The surface this binder covers is mostly helical: a greasy groove with positively charged side chains along its edges. It belongs to a sigma-70 subunit of RNA polymerase from an unclassified Oleiphilus, and the sequence used may be only one domain of it. Sigma-70 proteins guide RNA polymerase to promoters.

Target: MEHFLKEVEQRAFRMTQFATRNEADALDIVQEAMIKLVNKYSNKPLADLRPLFFRILENSILDWHRKEQLKKKIFFWRIDESDAESEVEMADLSADPLNLLDSEKLGEHLLKVIEQLPVKQQQCFLLRTWEGLSVRETAEVMKINENSVKSHYFRAMEKLRSSKAQLQ

The binder is an 80-residue helical minibinder.

Starting design: DEDLQVLFALAAIIIFLGGPDEDEIQELRELLKKHPDKARKIVQILQDVASGRISEEEATERMEKIVAELREERRRRRRR

Backbone model:
């Protein structure tokens, strides 16, 4: 268990950070997922831990997005009642100030392309390519069918290939 | 950060080599993790294209060579 968690910890954090664009929330999400794995699946063989962990992680990411969407609805509802000029800054949701400092560097370009992917395309891409899950495992982790995984993955790949023109 | 380096190397391969199929990506992921020097070289090629030091065609050729070297090293280990 501990060896597995050490192996995936940094990738899990960065995958979650891509989805949330919020370092503190990403840490909380990953830590909660690790605690759930230990509490529920401590006796599972190593081969089973990886898809189980990422299923817990992806569920937590989706819950975070639902909570953020609800917060946005309550926030806009309150603003629309008092003042429609929208002086309230939404910059708190933009957790990537470093991209502004290094916009010409390639590493920052690739990070931005991945961050700007729709979340299902983004997570399918990261689970398939970076974490190395199969189409079937990714479908189980994300609770979508395999054809949807293939479609999301293909669209992410197309967006990466099309970003080549922007490197210049 | 070696994990990000692997991600960027895979992304570069997708951008310039047309996106390997499912099994090829899994294989390349494992090979790049075992060969961080090769992953660094791929990322450097991508930086060289972005800075204008090399052409897209030259980058494709260099990345194809590195990918071929990774696969050849795996085949030698299997035969021993």
């Amino acid at each position: 268990m501990e060896h597995f968690l050490k192996e995936v910890e940094q990738r899990a954090f960065r995958m979650t950070q891509f989805a949330t664009r919020n370092e503190a929330d990403a840490l909380d999400i990953v830590q909660e997922a690790m605690i759930k794995l230990v509490n529920k699946y401590s006796n599972k063989p190593l081969a089973d831990l990886r898809p189980l962990f990422f299923r817990i992680l992806e569920n937590s990411i989706l819950d975070w997005h639902r909570k953020e969407q609800l917060k946005k609805k309550i926030f806009f509802w309150r603003i629309d009642e008092s003042d429609a000029e929208s002086e309230v800054e939404m910059a708190d949701l933009s957790a990537d100030p470093l991209n502004l400092l290094d916009s010409e560097k390639l590493g920052e370009h690739l990070l931005k392309v991945i961050e700007q992917l729709p979340v299902k395309q983004q997570q399918c891409f990261l689970l398939r390519t970076w974490e190395g899950l199969s189409v079937r495992e990714t479908a189980e982790v994300m609770k979508i069918n395999e054809n949807s995984v293939k479609s999301h993955y293909f669209r992410a790949m197309e967006k990466l290939r099309s970003s080549k023109a922007q490197l210049q | 950060d070696e994990d990000l380096q692997v991600l960027f190397a895979l992304a570069a391969i997708i951008i310039f080599l047309g996106g390997p199929d499912e099994d090829e990506i899994q294989e390349l992921r494992e090979l790049l993790k075992k060969h961080p020097d090769k992953a660094r070289k791929i990322v450097q090629i991508l930086q060289d294209v972005a800075s204008g030091r090399i052409s897209e065609e030259e980058a494709t050729e260099r990345m194809e060579k590195i990918v071929a070297e990774l696969r050849e090293e795996r085949r030698r280990r299997r035969r021993r």

The target's groove is lined by F18, L106, L110, I114, F125, L126, W130, M157 and L160, with R11, R14, R128 and K164 around it. In the starting design, helix 1 of the binder supplies most of the apolar contact, through L4, L7, F8, A11, I14 and I15. Helix 2 adds E22, which pairs with the target's R128, and R29, which reaches the backbone of W130 and E131. Helix 3 lies near L106, and E56 on helix 4 pairs with K164.

Nothing here has been measured: the structures are computed, and each effect is read from how a structure prediction model scores the interface. Whether any of these designs really binds is unknown.

The first variant carries V49F, on helix 3 of the binder. Predicted affinity increases, and F49 is carried forward. V49 has no steady contact with the target, whereas F49 lies against K164, L167 and Q168, and its backbone hydrogen-bonds to Q168. The larger aromatic side chain probably covers surface that valine is too small to reach.

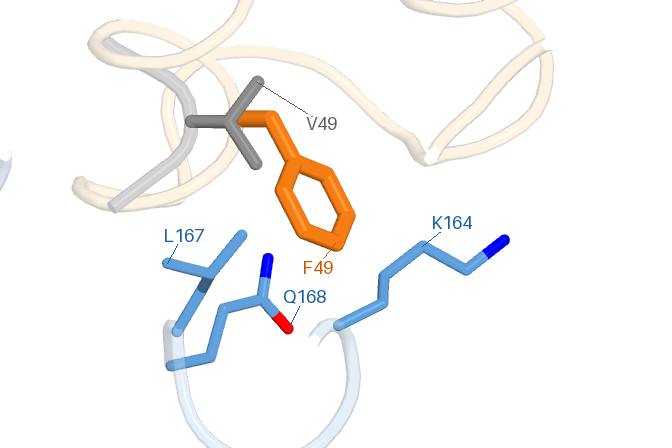
V49F on the binder, old side chain gray and new one orange, with the target's K164, L167 and Q168 in blue. In every panel, a dashed line is a polar contact in that particular model; a bond that most other predictions lack is treated as absent in the text.

The next variant makes the substitution R29K on helix 2. It is predicted to be very harmful, so R29 stays. R29 contacts W130, E131 and G132, and its side chain hydrogen-bonds to the backbone of the first two; K29 cannot be placed with confidence. Since the positive charge is kept, charge alone does not account for the loss, and the contacts leave its size unexplained.

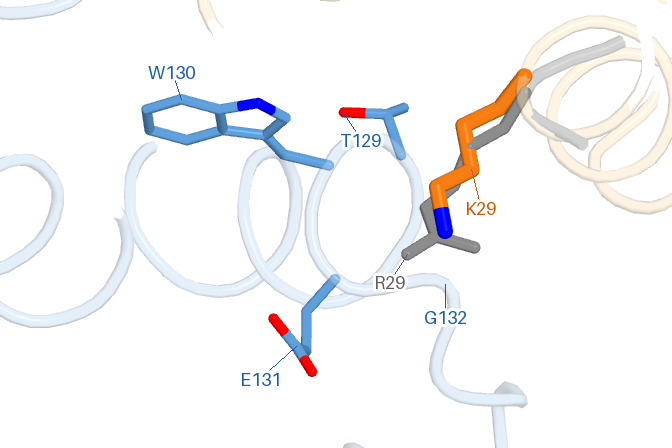
R29K on the binder, beside the target's T129, W130, E131 and G132.

D3V then replaces an acid near the start of helix 1. The substitution is predicted to be harmless but brings no gain, and the best design so far keeps D3. The salt bridge from D3 to the target's R11 disappears, yet V3 still touches R11 and W130, adds Q10, and keeps its backbone hydrogen bond to W130. Apolar contact may make up for the lost charge pair.

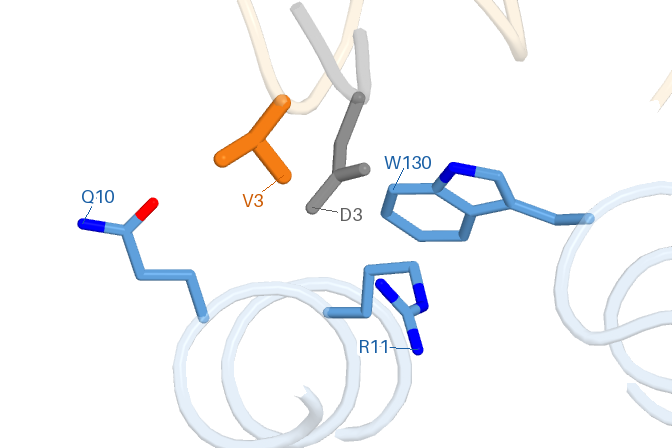
D3V on the binder, with the target's Q10, R11 and W130.

A variant with D3L, P20L, F49M and A50I spans helix 1, the loop after it and helix 3. It is expected to reduce affinity greatly, and none of the four is kept. L3 holds most of the D3 contacts without the salt bridge, L20 only grazes R161, and I50 still meets L167 as A50 does. M49 loses K164 and the backbone hydrogen bond to Q168. That weaker grip may contribute, but the four substitutions cannot be separated.

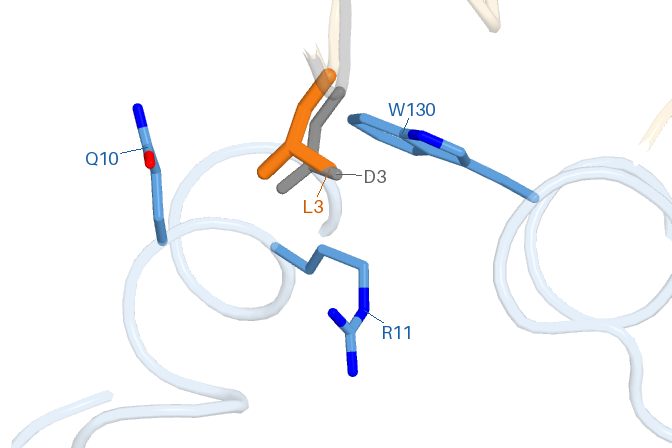
D3L on the binder, near the target's Q10, R11 and W130.

R29P and Q47T come together next, on helices 2 and 3. The pair is predicted to boost binding and becomes the best design so far. This is surprising from the contacts: P29 gives up the hydrogen bonds of R29 and only skims T129, W130 and G132, while T47 keeps D102 but leaves S103. Nothing in the contacts explains the gain, and neither substitution can be credited alone.

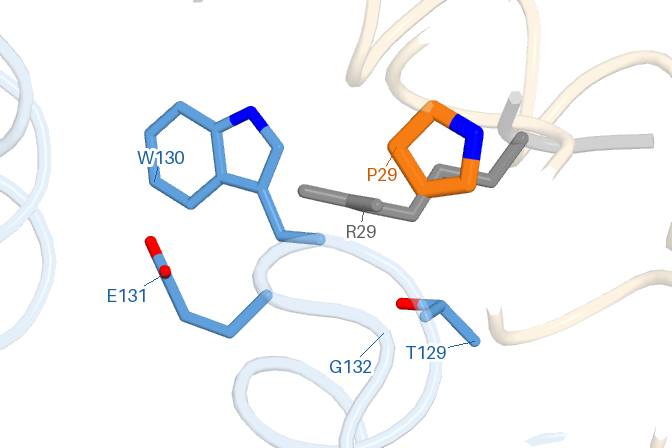
R29P on the binder, with the target's T129, W130, E131 and G132.

The following variant combines L7F on helix 1 with P29R and T47V, which revisit the last two positions. Predicted affinity increases again, and all three are carried forward. F7 keeps L7's contacts with F18, I114, L126 and W130 and adds F125 and T129. R29 again hydrogen-bonds to the target's backbone, now at T129 and W130, and V47 trades D102 for S103 and L106. On the debit side, D3 loses its salt bridge with R11. The larger aromatic ring at position 7 probably suits this greasy pocket, though its share of the gain is not isolated.

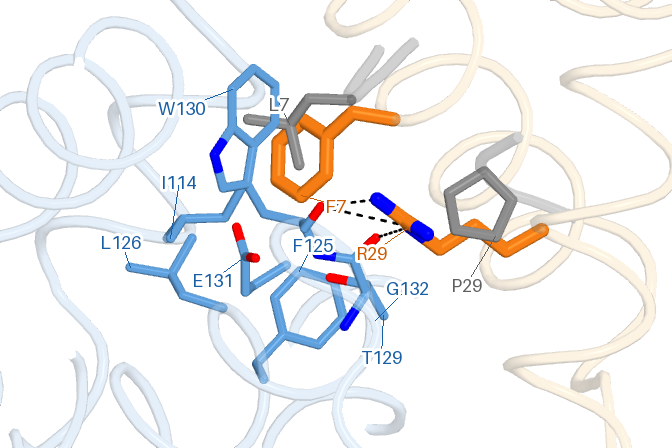
L7F and P29R on the binder, among the target's I114, F125, L126, T129, W130, E131 and G132.

L10K puts a charge on helix 1, where L10 rests against the target's T129. This single substitution is predicted to diminish binding severely, and L10 remains. The model finds no reliable position for K10. A likely reason is that a charged side chain is a poor replacement for an apolar one on a helix that faces a greasy groove.

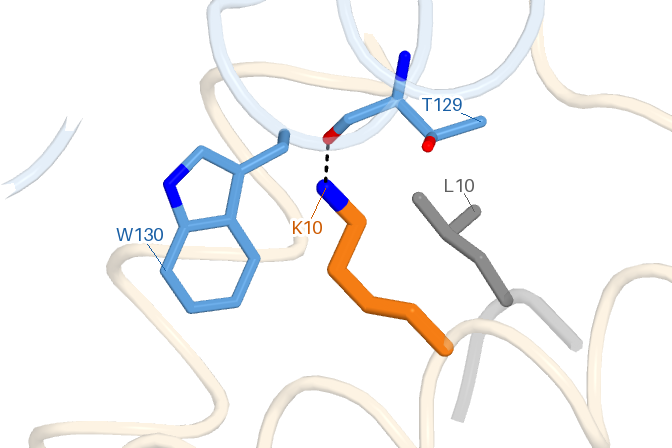
L10K on the binder, beside the target's T129 and W130.

L4D and F49N swap apolar side chains for polar ones on helices 1 and 3. Together they are predicted to be very harmful, and both are dropped. D4 gains a salt bridge with the target's R14 but loses L4's contact with W130. N49 only brushes Q168, where F49 covers K164 and L167 as well. One new charge pair probably does not repay the lost apolar contact, though the pair hides which change costs more.

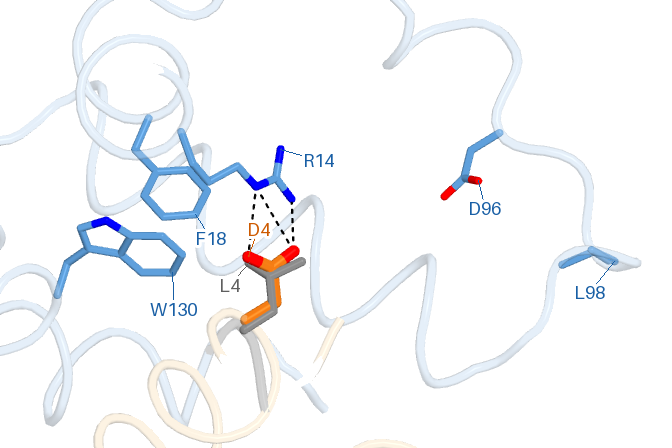
L4D on the binder, with the target's R14, F18, D96, L98 and W130.

Another variant makes F7L, F8L, R29N and F49L, trimming three aromatic side chains and shortening the arginine. Predicted affinity decreases sharply, and the best design so far is unchanged. L7 loses F125 and T129, and L49 has no steady contact at all. L8 still reaches L110, and N29 still hydrogen-bonds to the backbone of T129 and W130. Leucine may simply be too small to fill the space of the aromatic rings, but the blame cannot be divided among the four.

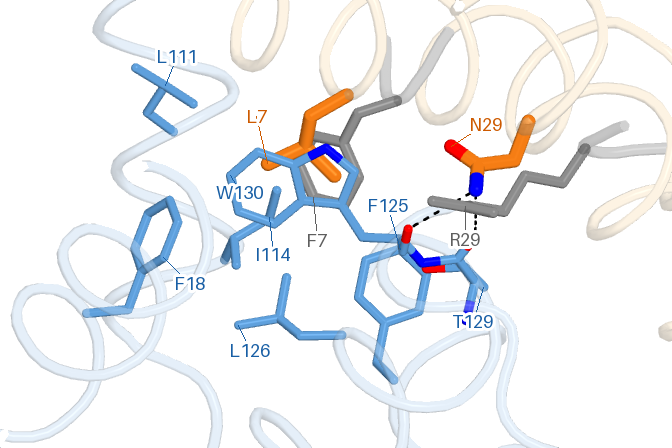
F7L and R29N on the binder, near the target's F18, L111, I114, F125, L126, T129 and W130.

A11I enlarges a small side chain in the middle of helix 1. It is predicted to be helpful, and I11 is kept. In the best design so far A11 has no steady contact with the target; I11 lies against L110 and F125. Because the substitution stands alone, the gain belongs to it, and extra apolar bulk in an apolar spot is the probable reason.

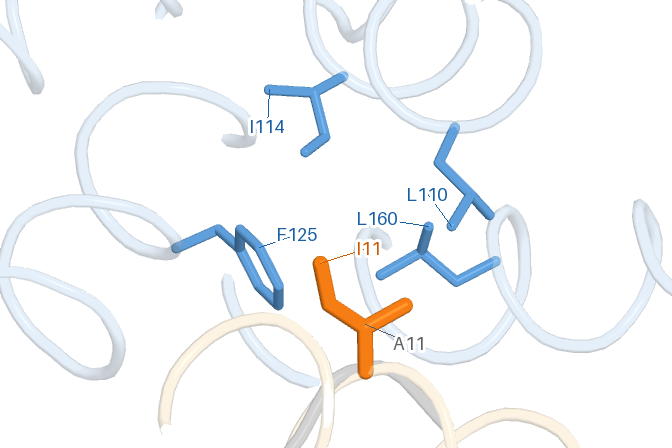
A11I on the binder, with the target's L110, I114, F125 and L160.

E2K, L4M, F16I and G18P then arrive together, spread along helix 1 and the loop that follows. The set is expected to enhance affinity, and all four are carried forward. M4 keeps W130 and exchanges R14 for F18. K2, like E2, has no steady contact; I16 touches K164 more lightly than F16; and P18, like G18, just grazes R161. The backbones of I14 and P20 now hydrogen-bond to R161. Proline may stiffen the loop, but no single substitution can claim the gain.

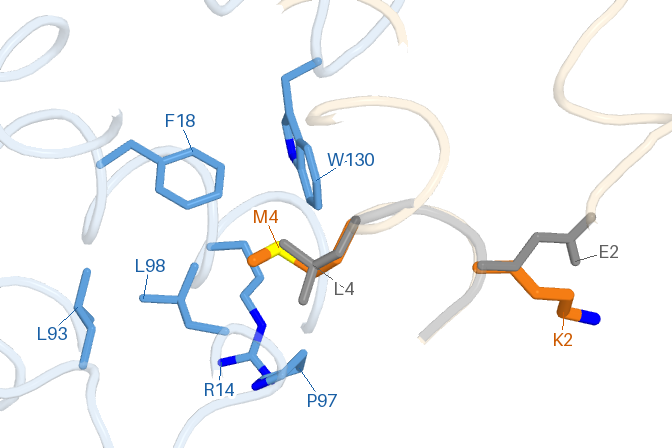
L4M and E2K on the binder, with the target's R14, F18, L93, P97, L98 and W130.

M4E and I14K place opposite charges on helix 1. The variant is predicted to be very harmful, so M4 and I14 stay. E4 forms a salt bridge with the target's R14 and still meets W130, but leaves F18. K14 gains a hydrogen bond to Y153 but loses F125 and L160. The new polar contacts probably do not offset the lost apolar ones, and the two effects remain entangled.

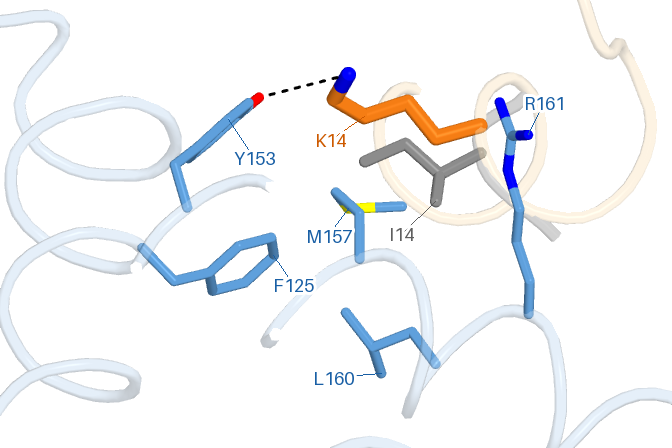
I14K on the binder, among the target's F125, Y153, M157, L160 and R161.

D1L changes the first residue of the binder, in the loop before helix 1. Predicted affinity is essentially unchanged, and D1 is retained. D1 lies at the margin of R14 and L1 at the margin of L100, so neither does much at the interface, which fits the flat result.

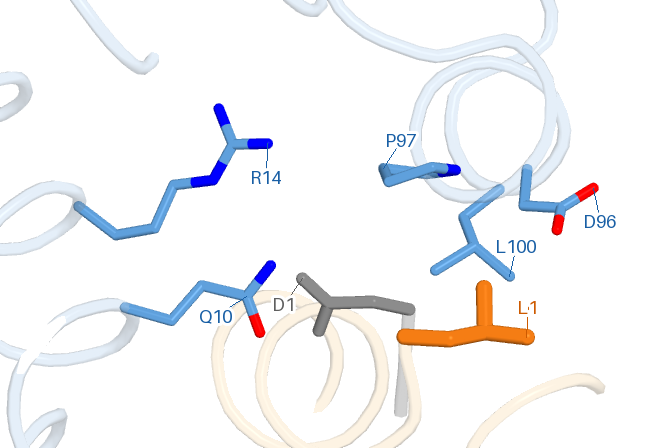
D1L on the binder, near the target's Q10, R14, D96, P97 and L100.

P18W puts a large aromatic residue into the loop after helix 1. The substitution is predicted to diminish binding strongly, and P18 stays. P18 makes only slight contact with R161, so little is lost there directly, and W18 has no dependable position. Its bulk may be hard to accommodate in this loop, but the contacts do not show why the drop is so large.

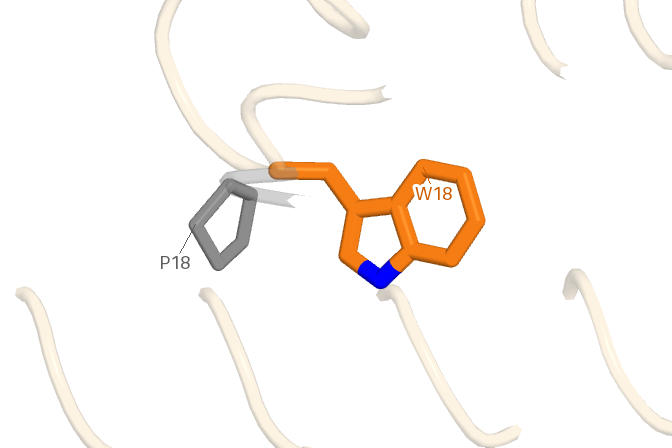
P18W on the binder, with no target residue close enough to be drawn.

I11A, I16Y and R76E are tried together, the first two on helix 1 and the last on helix 4. Predicted affinity falls steeply, and none is kept. A11 retains only a trace of contact with L110 and loses F125, while Y16 settles more firmly on K164 than I16 does. Position 76 is away from the target in both versions. The lost bulk at position 11 is a plausible contributor, in line with A11I, but the variant does not isolate it.

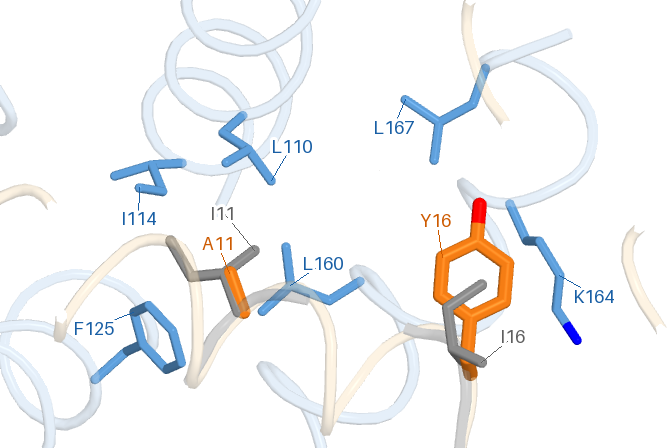
I11A and I16Y on the binder, with the target's L110, I114, F125, L160, K164 and L167.

I15K and P18L alter the end of helix 1 and its loop. The pair is expected to reduce affinity greatly, and the best design so far stands. I15 sits against L160 and K164; neither K15 nor L18 can be placed reliably. A lysine here would exchange apolar contact with L160 for a positive charge near K164, a likely handicap, though L18 may share the blame.

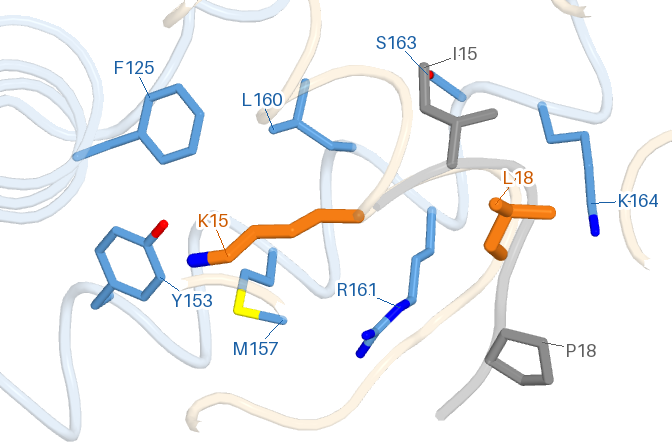
I15K and P18L, laid onto the earlier design's pose, near the target's F125, Y153, M157, L160, R161, S163 and K164.

The overall best is therefore the variant that brought in E2K, L4M, F16I and G18P, which also carries L7F, A11I, Q47V and V49F. Its predicted affinity is far above that of the starting design, and its modelled interface is confident.

Final design: DKDMQVFFALIAIIIILPGPDEDEIQELRELLKKHPDKARKIVQILVDFASGRISEEEATERMEKIVAELREERRRRRRR

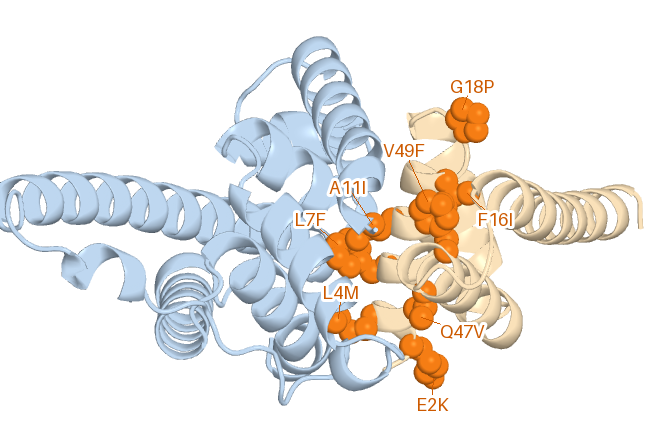
The whole final complex, with the target pale blue, the binder pale orange, and the side chains that differ from the start shown as orange spheres.

What this target wants, as far as the predictions go, is an apolar helix 1 set into its groove. The clearest evidence comes from single substitutions: isoleucine is favored over alanine at position 11, against L110 and F125, and leucine over lysine at position 10, beside T129. Phenylalanine at position 7, among F18, I114, F125, L126 and W130, fits the same pattern, as do apolar side chains at positions 4, 14 and 15, but those were changed only in company. Charges at 4, 14 and 15 appear only in variants predicted to be much weaker, even where they form new polar contacts.

On helix 3, phenylalanine at position 49 is favored over valine, covering K164 and L167; methionine, asparagine and leucine there appear only in losing combinations. At position 29, arginine reaches the backbone of T129, W130 and E131 in the final model. Lysine is a poor substitute, yet proline was tolerated alongside Q47T, so the arginine is useful rather than proven essential. In the loop, proline at 18 is compatible with the best design, and tryptophan is best avoided.

Positions 1 and 3 are forgiving: D1L and D3V each change little. E22 and E56 pair with the target's R128 and K164 in the final model, and acids suit those basic partners, but neither was varied, so keeping them is a sensible default rather than a tested lesson.